Client: A phenylalanine sits on a strand amid charged and hydrophobic neighbours at our site on antihemorrhagic factor cHLP-A, a fetuin-A-type cystatin domain from Gloydius brevicauda.

The target is: RNCPKCPILLPPNDPHVVDSVEYVLNKHNEKLSGHVYEVLEISRGQHKYEPEAFYVEFAIVEVNCTAQEARDGHHQCHPYTAGEDHIAFCRATVFRSHASLEKPKDENFESDCV

Our starting antibody Fv is: VH: QVQLVQSGAEVKKPGSSVKVSCKASGGIRYYLSIHWVRQAPGQGLEWMGIIGPVFGDSLYNQRFKGRVTITADESTSTAYMELSSLRSEDTAVYYCARLEVWVRLKGLRDVWGQGTLVTVSS VL: DIVMTQTPLSLSVTPGQPASISCRSSQSLLSSYGGTYLHWYLQKPGQSPQLLIYEVSNRASGVPDRFSGSGSGTDFTLKISRVEAEDVGVYYCMQALQWPLTFGQGTKLEIK

The two are predicted to dock like this:
């Protein structure tokens, strides 16, 4: 390739892809008063350069725990695996500083979950 | 249990195209990423590409040089793989599959279609 | 592309005896998250492939404990402690570290 600034496809298990998905999911869960979600599947990751960002597509599934119950290490939390009402599909762009592939910063992402 | 049911065998002439369907049933179509893998007679497995759910973006193995198009119809829970400019070496069984290796939810299993034989002969 | 090389390509085993299959990748399959994205598939005669082992050593659901995987970096091994008639088929290693996904050539296991 003769385009070093073009977006690069990353496997879904790439650490920056996983970190980006978990960051967006955490922000999604912070807004919830009921049950929280966990990652069901990561289907796409890209490293973008201008501006530097990670683009991700992923599915999430509701678990039968609130945020507090999930933080309680003694709770048994199980995902709802029946029915489509408990699954959402997300895409997100998580922006990074130009000089670093460090952890994402608060308020520096765009997401759309449906 | 999710099942992937593929369209039937096809016989095609060189230079033509084939479109294989893969319908998901008994499950939730919205979280299925669908891979396409082919296997020529007596040979190994070759990954062709993937389509993700909902947002529809596809990725392809560059070996096929743009001859492969993978699409999905979410309303019918059906993915499609079209291979154009067929050659005799494209004779193979074509599989659709959901591969557990990228599914984070515990207990999900790989689901493979039954395979579709495409024969390219003059 | 990451090249996956299996040895042997064919082996014939007396029932009850162990079997061992080697897989070598052209580059390390270790991710910075500590996961190693090497998987094993079995394709029984007349069937679609099925996942056997994921991430080197984890048995997929329903896979008997006589199957085990090991290895790191670029060198991996699938072992069957006691081969049974139902184990016949072709075994493939596959890497899921990067696109495109790539499979080994396959190892055909036969019963003697």

Consultant: Every structure and effect on binding here is a computed best guess, not a measurement. Binder residues carry HC or LC for heavy or light chain, and unlabelled residues are the target's. Numbering runs sequentially along each chain.

Client: Would swapping the start for the HC F55I mutant improve our hit?

Consultant: No, a large predicted setback. HC Phe55 rests against Glu57, Cys90, Arg91 and that phenylalanine, Phe89. With isoleucine, the antibody cannot be placed reliably, suggesting that this patch needs a broad, flat ring.

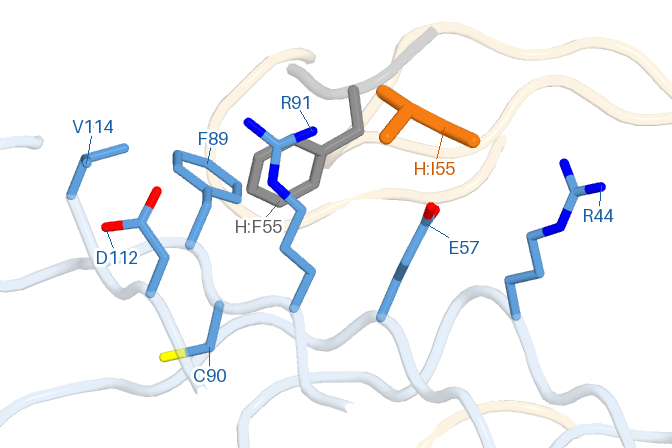
HC F55I near Glu57, Phe89 and Arg91, with the old side chain gray, the new orange and target residues blue. Only one of the repeated predictions is pictured each time, with dashes for its possible hydrogen bonds; some don't hold up in repeat predictions, and the text doesn't count them.

Client: Tell me if HC G52L/E100L compromises binding.

Consultant: No, predicted binding is intact but no better, so the start stays. HC Leu52 meets Ser43, which glycine only grazes, while HC Leu59 loses Leu9. HC position 100 makes no lasting contact either way.

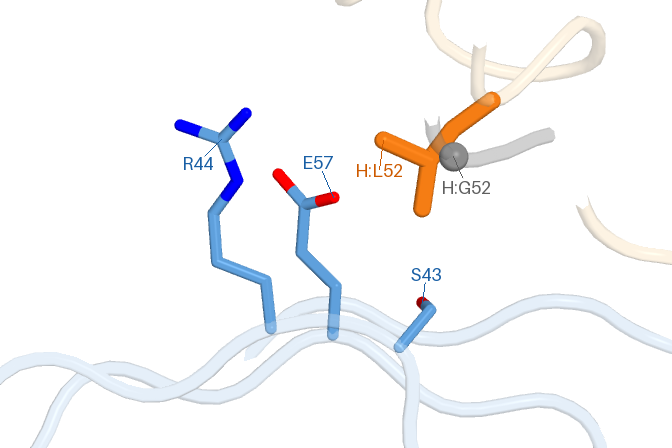
HC G52L near Ser43, Arg44 and Glu57.

Client: Will the target be bound less tightly after HC I28R/F55I with LC Y37H?

Consultant: Yes, far less tightly, by prediction, and no dependable pose emerges. Losing HC Phe55 again could suffice, though replacing LC Tyr37, which lies against Asn13, may contribute.

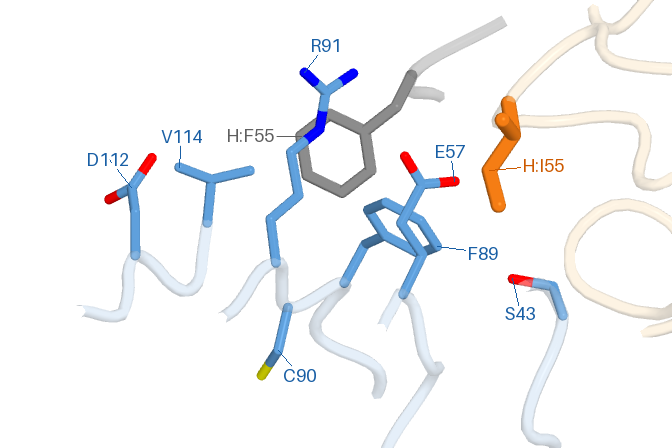
HC F55I near Glu57, Phe89 and Cys90.

Client: Does HC I28N/L108K lose or gain affinity?

Consultant: It loses predicted affinity. HC Ile28 has no stable contact, HC Leu108 only brushes Leu40, and the mutant's placement is uncertain, so the contacts don't explain the loss.

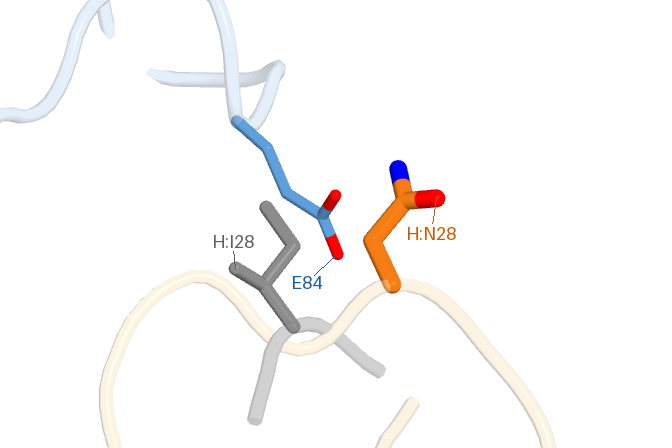
HC I28N near Glu84, with the old binder laid onto the new pose.

Client: Should HC R104F be considered a downgrade?

Consultant: Yes, a predicted downgrade. HC Arg104 forms a salt bridge with Glu22 and leans on Val39. Phenylalanine cannot pair with a charge, but without a trustworthy pose the cause remains open.

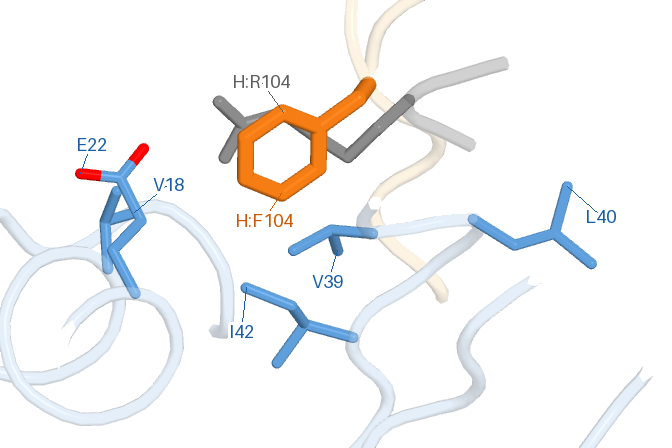
HC R104F near Glu22, Val39 and Leu40.

Client: Would HC Y30V/R104V with LC A96T improve our hit?

Consultant: No, probably a setback in the predictions. HC Val30 keeps the Glu84 contact, while HC Val104 and LC Thr96 gain backbone hydrogen bonds to Leu40 and Asn13, respectively. These may not repay losing the arginine's contacts with Glu22 and Val39.

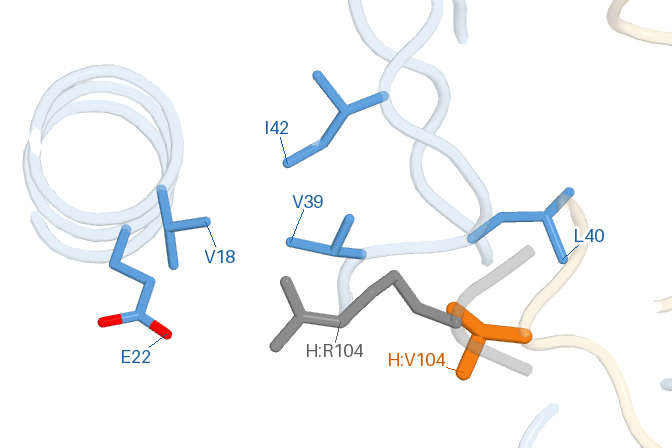
HC R104V near Glu22, Val39 and Leu40.

Client: Tell me if HC I28F/L59Y with LC Y37D compromises binding.

Consultant: Yes, predicted binding is badly compromised. Beforehand, HC Leu59 touches Leu9 and LC Tyr37 touches Asn13. Afterwards there is no credible arrangement to inspect, and no single mutation can be blamed.

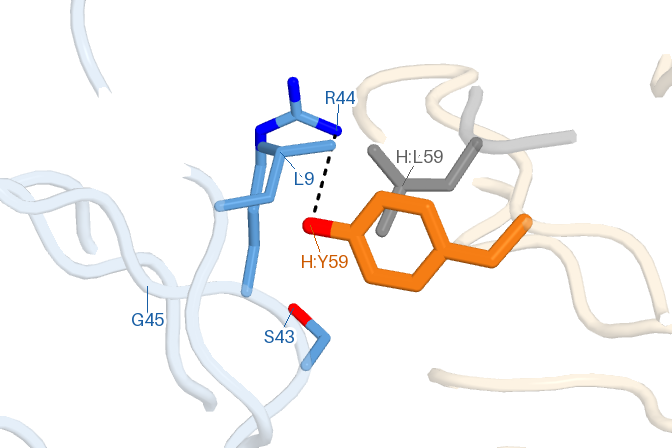
HC L59Y near Leu9, Ser43 and Arg44.

Client: Will the target be bound less tightly after LC Y37D alone?

Consultant: No, far more tightly, as modelled, making this the best design so far. The small aspartate only skims Asn13, and LC Tyr33 loses Pro15 and Asp19. However, HC Arg29 gains hydrogen bonds to Glu84 and the Val114 backbone, and HC Tyr30 reaches Gly83. Removing the bulky ring may let the antibody settle differently. The previous mutant's loss therefore seems to involve its HC mutations.

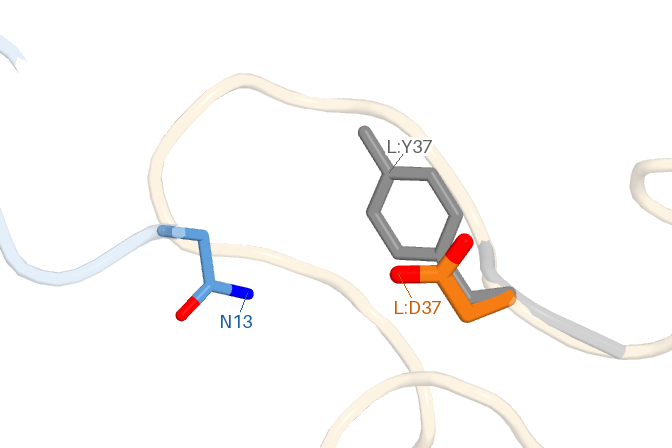
LC Y37D near Asn13, with the old binder laid onto the new pose.

Client: Does adding HC V54Q lose or gain affinity?

Consultant: It loses a great deal of predicted affinity. Glutamine keeps valine's contact with Phe89 and adds Val114, but HC Arg29 lets go of Glu84 and Phe89. A longer, polar side chain presumably suits this hydrophobic spot poorly.

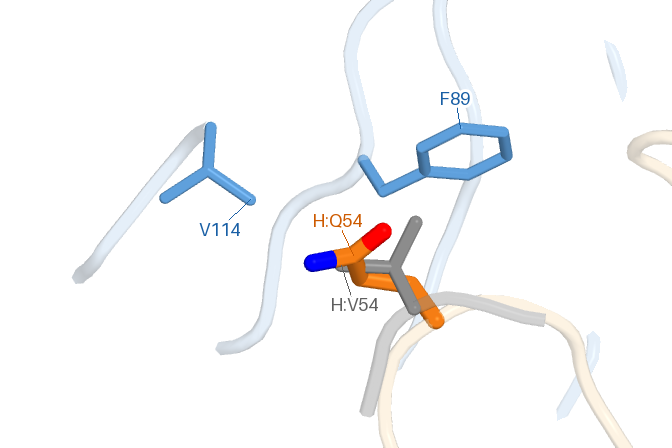
HC V54Q near Phe89 and Val114.

Client: Is HC Y30S/L32N/R104Y a downgrade from the best design so far?

Consultant: Yes, a steep computed downgrade. HC Ser30 hydrogen-bonds to Glu84 but gives up Thr81 and Gly83. HC Asn32 trades leucine's packing against Leu40 and Ile87 for contacts including hydrogen bonds to Glu41 and Ser43. HC Tyr104 loses the backbone bond that arginine now makes with Leu40. The new polar contacts apparently cannot replace the lost fit.

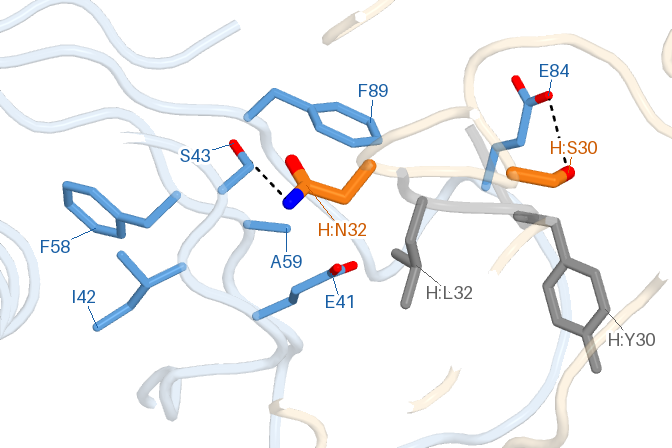
HC Y30S/L32N near Glu41, Ser43, Glu84 and Phe89.

Client: Would switching to HC Y30G/W102F improve our hit?

Consultant: No, a predicted setback. Glycine abandons the tyrosine's contacts with Thr81, Gly83 and Glu84, and HC Phe102 hardly reaches Pro12 and Glu41, where tryptophan rests. Both mutations shrink a contacting side chain, so either could be responsible.

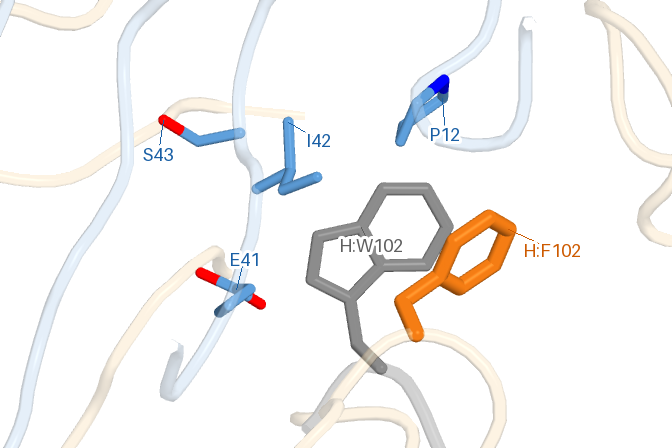
HC W102F near Pro12 and Glu41.

Client: Tell me if HC G52L/L105I compromises binding.

Consultant: It doesn't; it slightly strengthens predicted binding, and both mutations carry forward. HC Leu52 reaches Phe89, which glycine does not, although HC Pro53 loses that contact. HC Ile105 keeps leucine's partners, Leu40 and Pro79. Hydrophobic cover on Phe89 may help, but the earlier mutant containing HC G52L is neutral, so the credit stays with the pair.

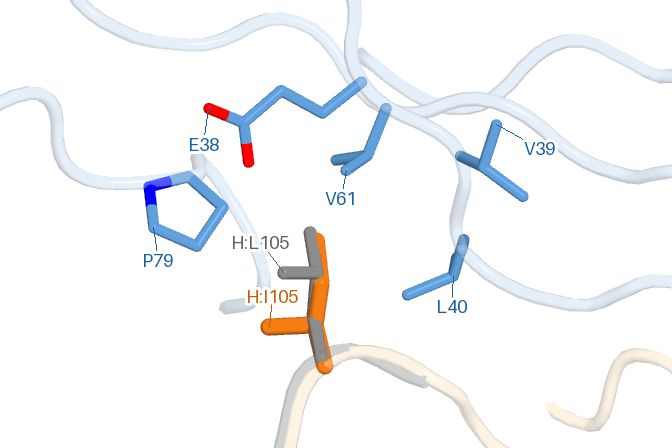
HC L105I near Leu40 and Pro79.

Client: Will the target be bound less tightly after LC W99T?

Consultant: Yes, it is expected to be held far less tightly. LC Trp99 spans Leu9 and Pro12, whereas threonine makes no lasting contact and is probably too short to cover that nonpolar surface.

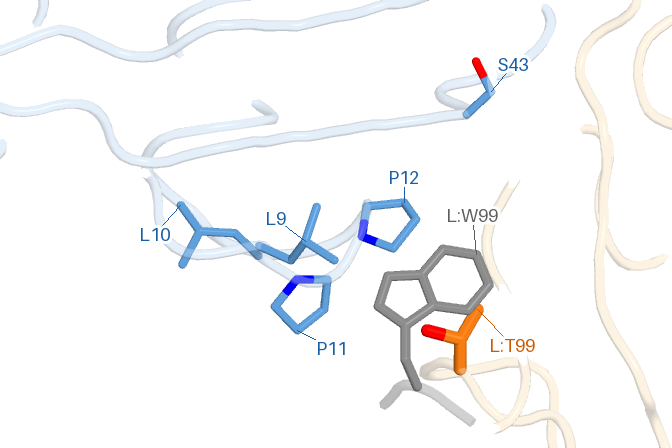
LC W99T near Leu9 and Pro12.

Client: Does LC W99Y lose or gain affinity?

Consultant: Neither gain nor loss is predicted, so tryptophan stays. Tyrosine still covers Leu9 and Pro12 and adds a hydrogen bond to the Ser43 backbone. A large aromatic face seems to be what matters.

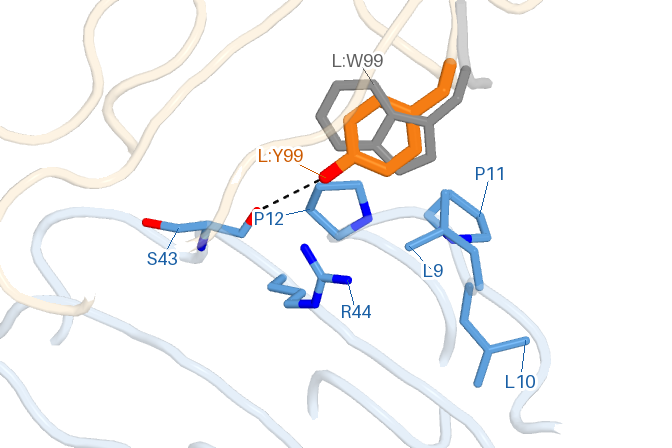
LC W99Y near Leu9, Pro12 and Ser43.

Client: Should HC D57T/E100L with LC G35Y be considered a downgrade?

Consultant: No, a predicted upgrade, and all three are kept. HC Asp57 puts a negative charge beside the target's Glu57, while neutral threonine hydrogen-bonds to it. Relieving that repulsion is a plausible explanation, since HC position 100 and LC position 35 make no stable contact before or after, but no mutant isolates it.

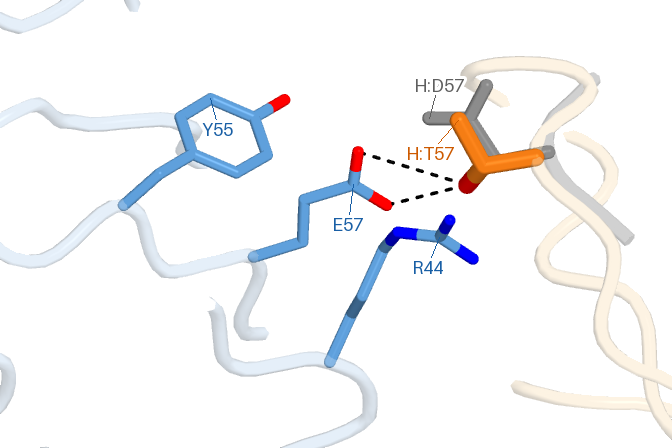
HC D57T near the target's Arg44, Tyr55 and Glu57.

Client: Would HC L32G with LC W99Y improve on the best design so far?

Consultant: No, a slight predicted setback. HC Leu32 nestles among Leu40, Glu41, Ile87 and Phe89, whereas glycine merely grazes Glu41 and Phe89. LC Tyr99 retains Leu9 and Pro12, and its earlier neutral result points to the missing leucine as the likelier cause.

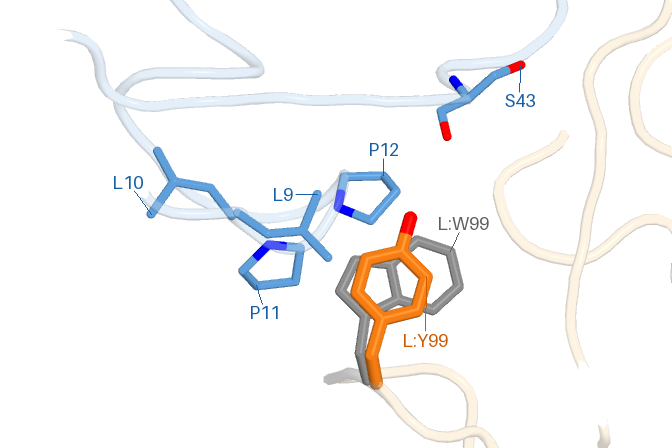
LC W99Y near Leu9, Pro11, Pro12 and Ser43.

Client: Which design is best overall?

Consultant: The one carrying HC G52L/D57T/E100L/L105I and LC G35Y/Y37D. It is predicted to bind far better than the start, with a confidently modelled interface.

Its sequence is: VH: QVQLVQSGAEVKKPGSSVKVSCKASGGIRYYLSIHWVRQAPGQGLEWMGIILPVFGTSLYNQRFKGRVTITADESTSTAYMELSSLRSEDTAVYYCARLLVWVRIKGLRDVWGQGTLVTVSS VL: DIVMTQTPLSLSVTPGQPASISCRSSQSLLSSYGYTDLHWYLQKPGQSPQLLIYEVSNRASGVPDRFSGSGSGTDFTLKISRVEAEDVGVYYCMQALQWPLTFGQGTKLEIK

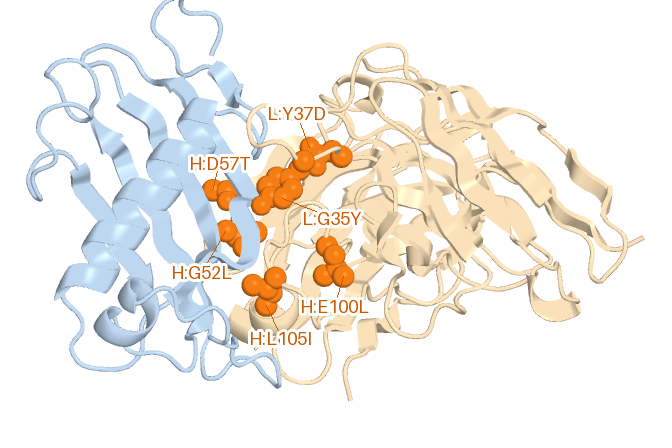
The final complex, with the target pale blue, the binder pale orange and side chains that differ from the start as orange spheres.

Client: What does this target want from a binder?

Consultant: The predictions favor hydrophobic cover around Phe89, with an aromatic ring at HC position 55 and aliphatic side chains at HC positions 32, 52 and 54. They also favor tryptophan or tyrosine at LC position 99 over Leu9 and Pro12, a small aspartate at LC position 37, which ends up hydrogen-bonded to Asn13, and HC Arg104 along Val39 and Leu40.

Combined mutants give less direct support to HC Tyr30 on the loop from Thr81 to Glu84, HC Trp102 on Pro12, and a neutral hydrogen-bond donor facing Glu57. The predictions argue against placing an acid beside that glutamate, trading the rings of HC Phe55 or LC Trp99 for smaller branched side chains, or giving up hydrophobic packing for polar contacts near Phe89.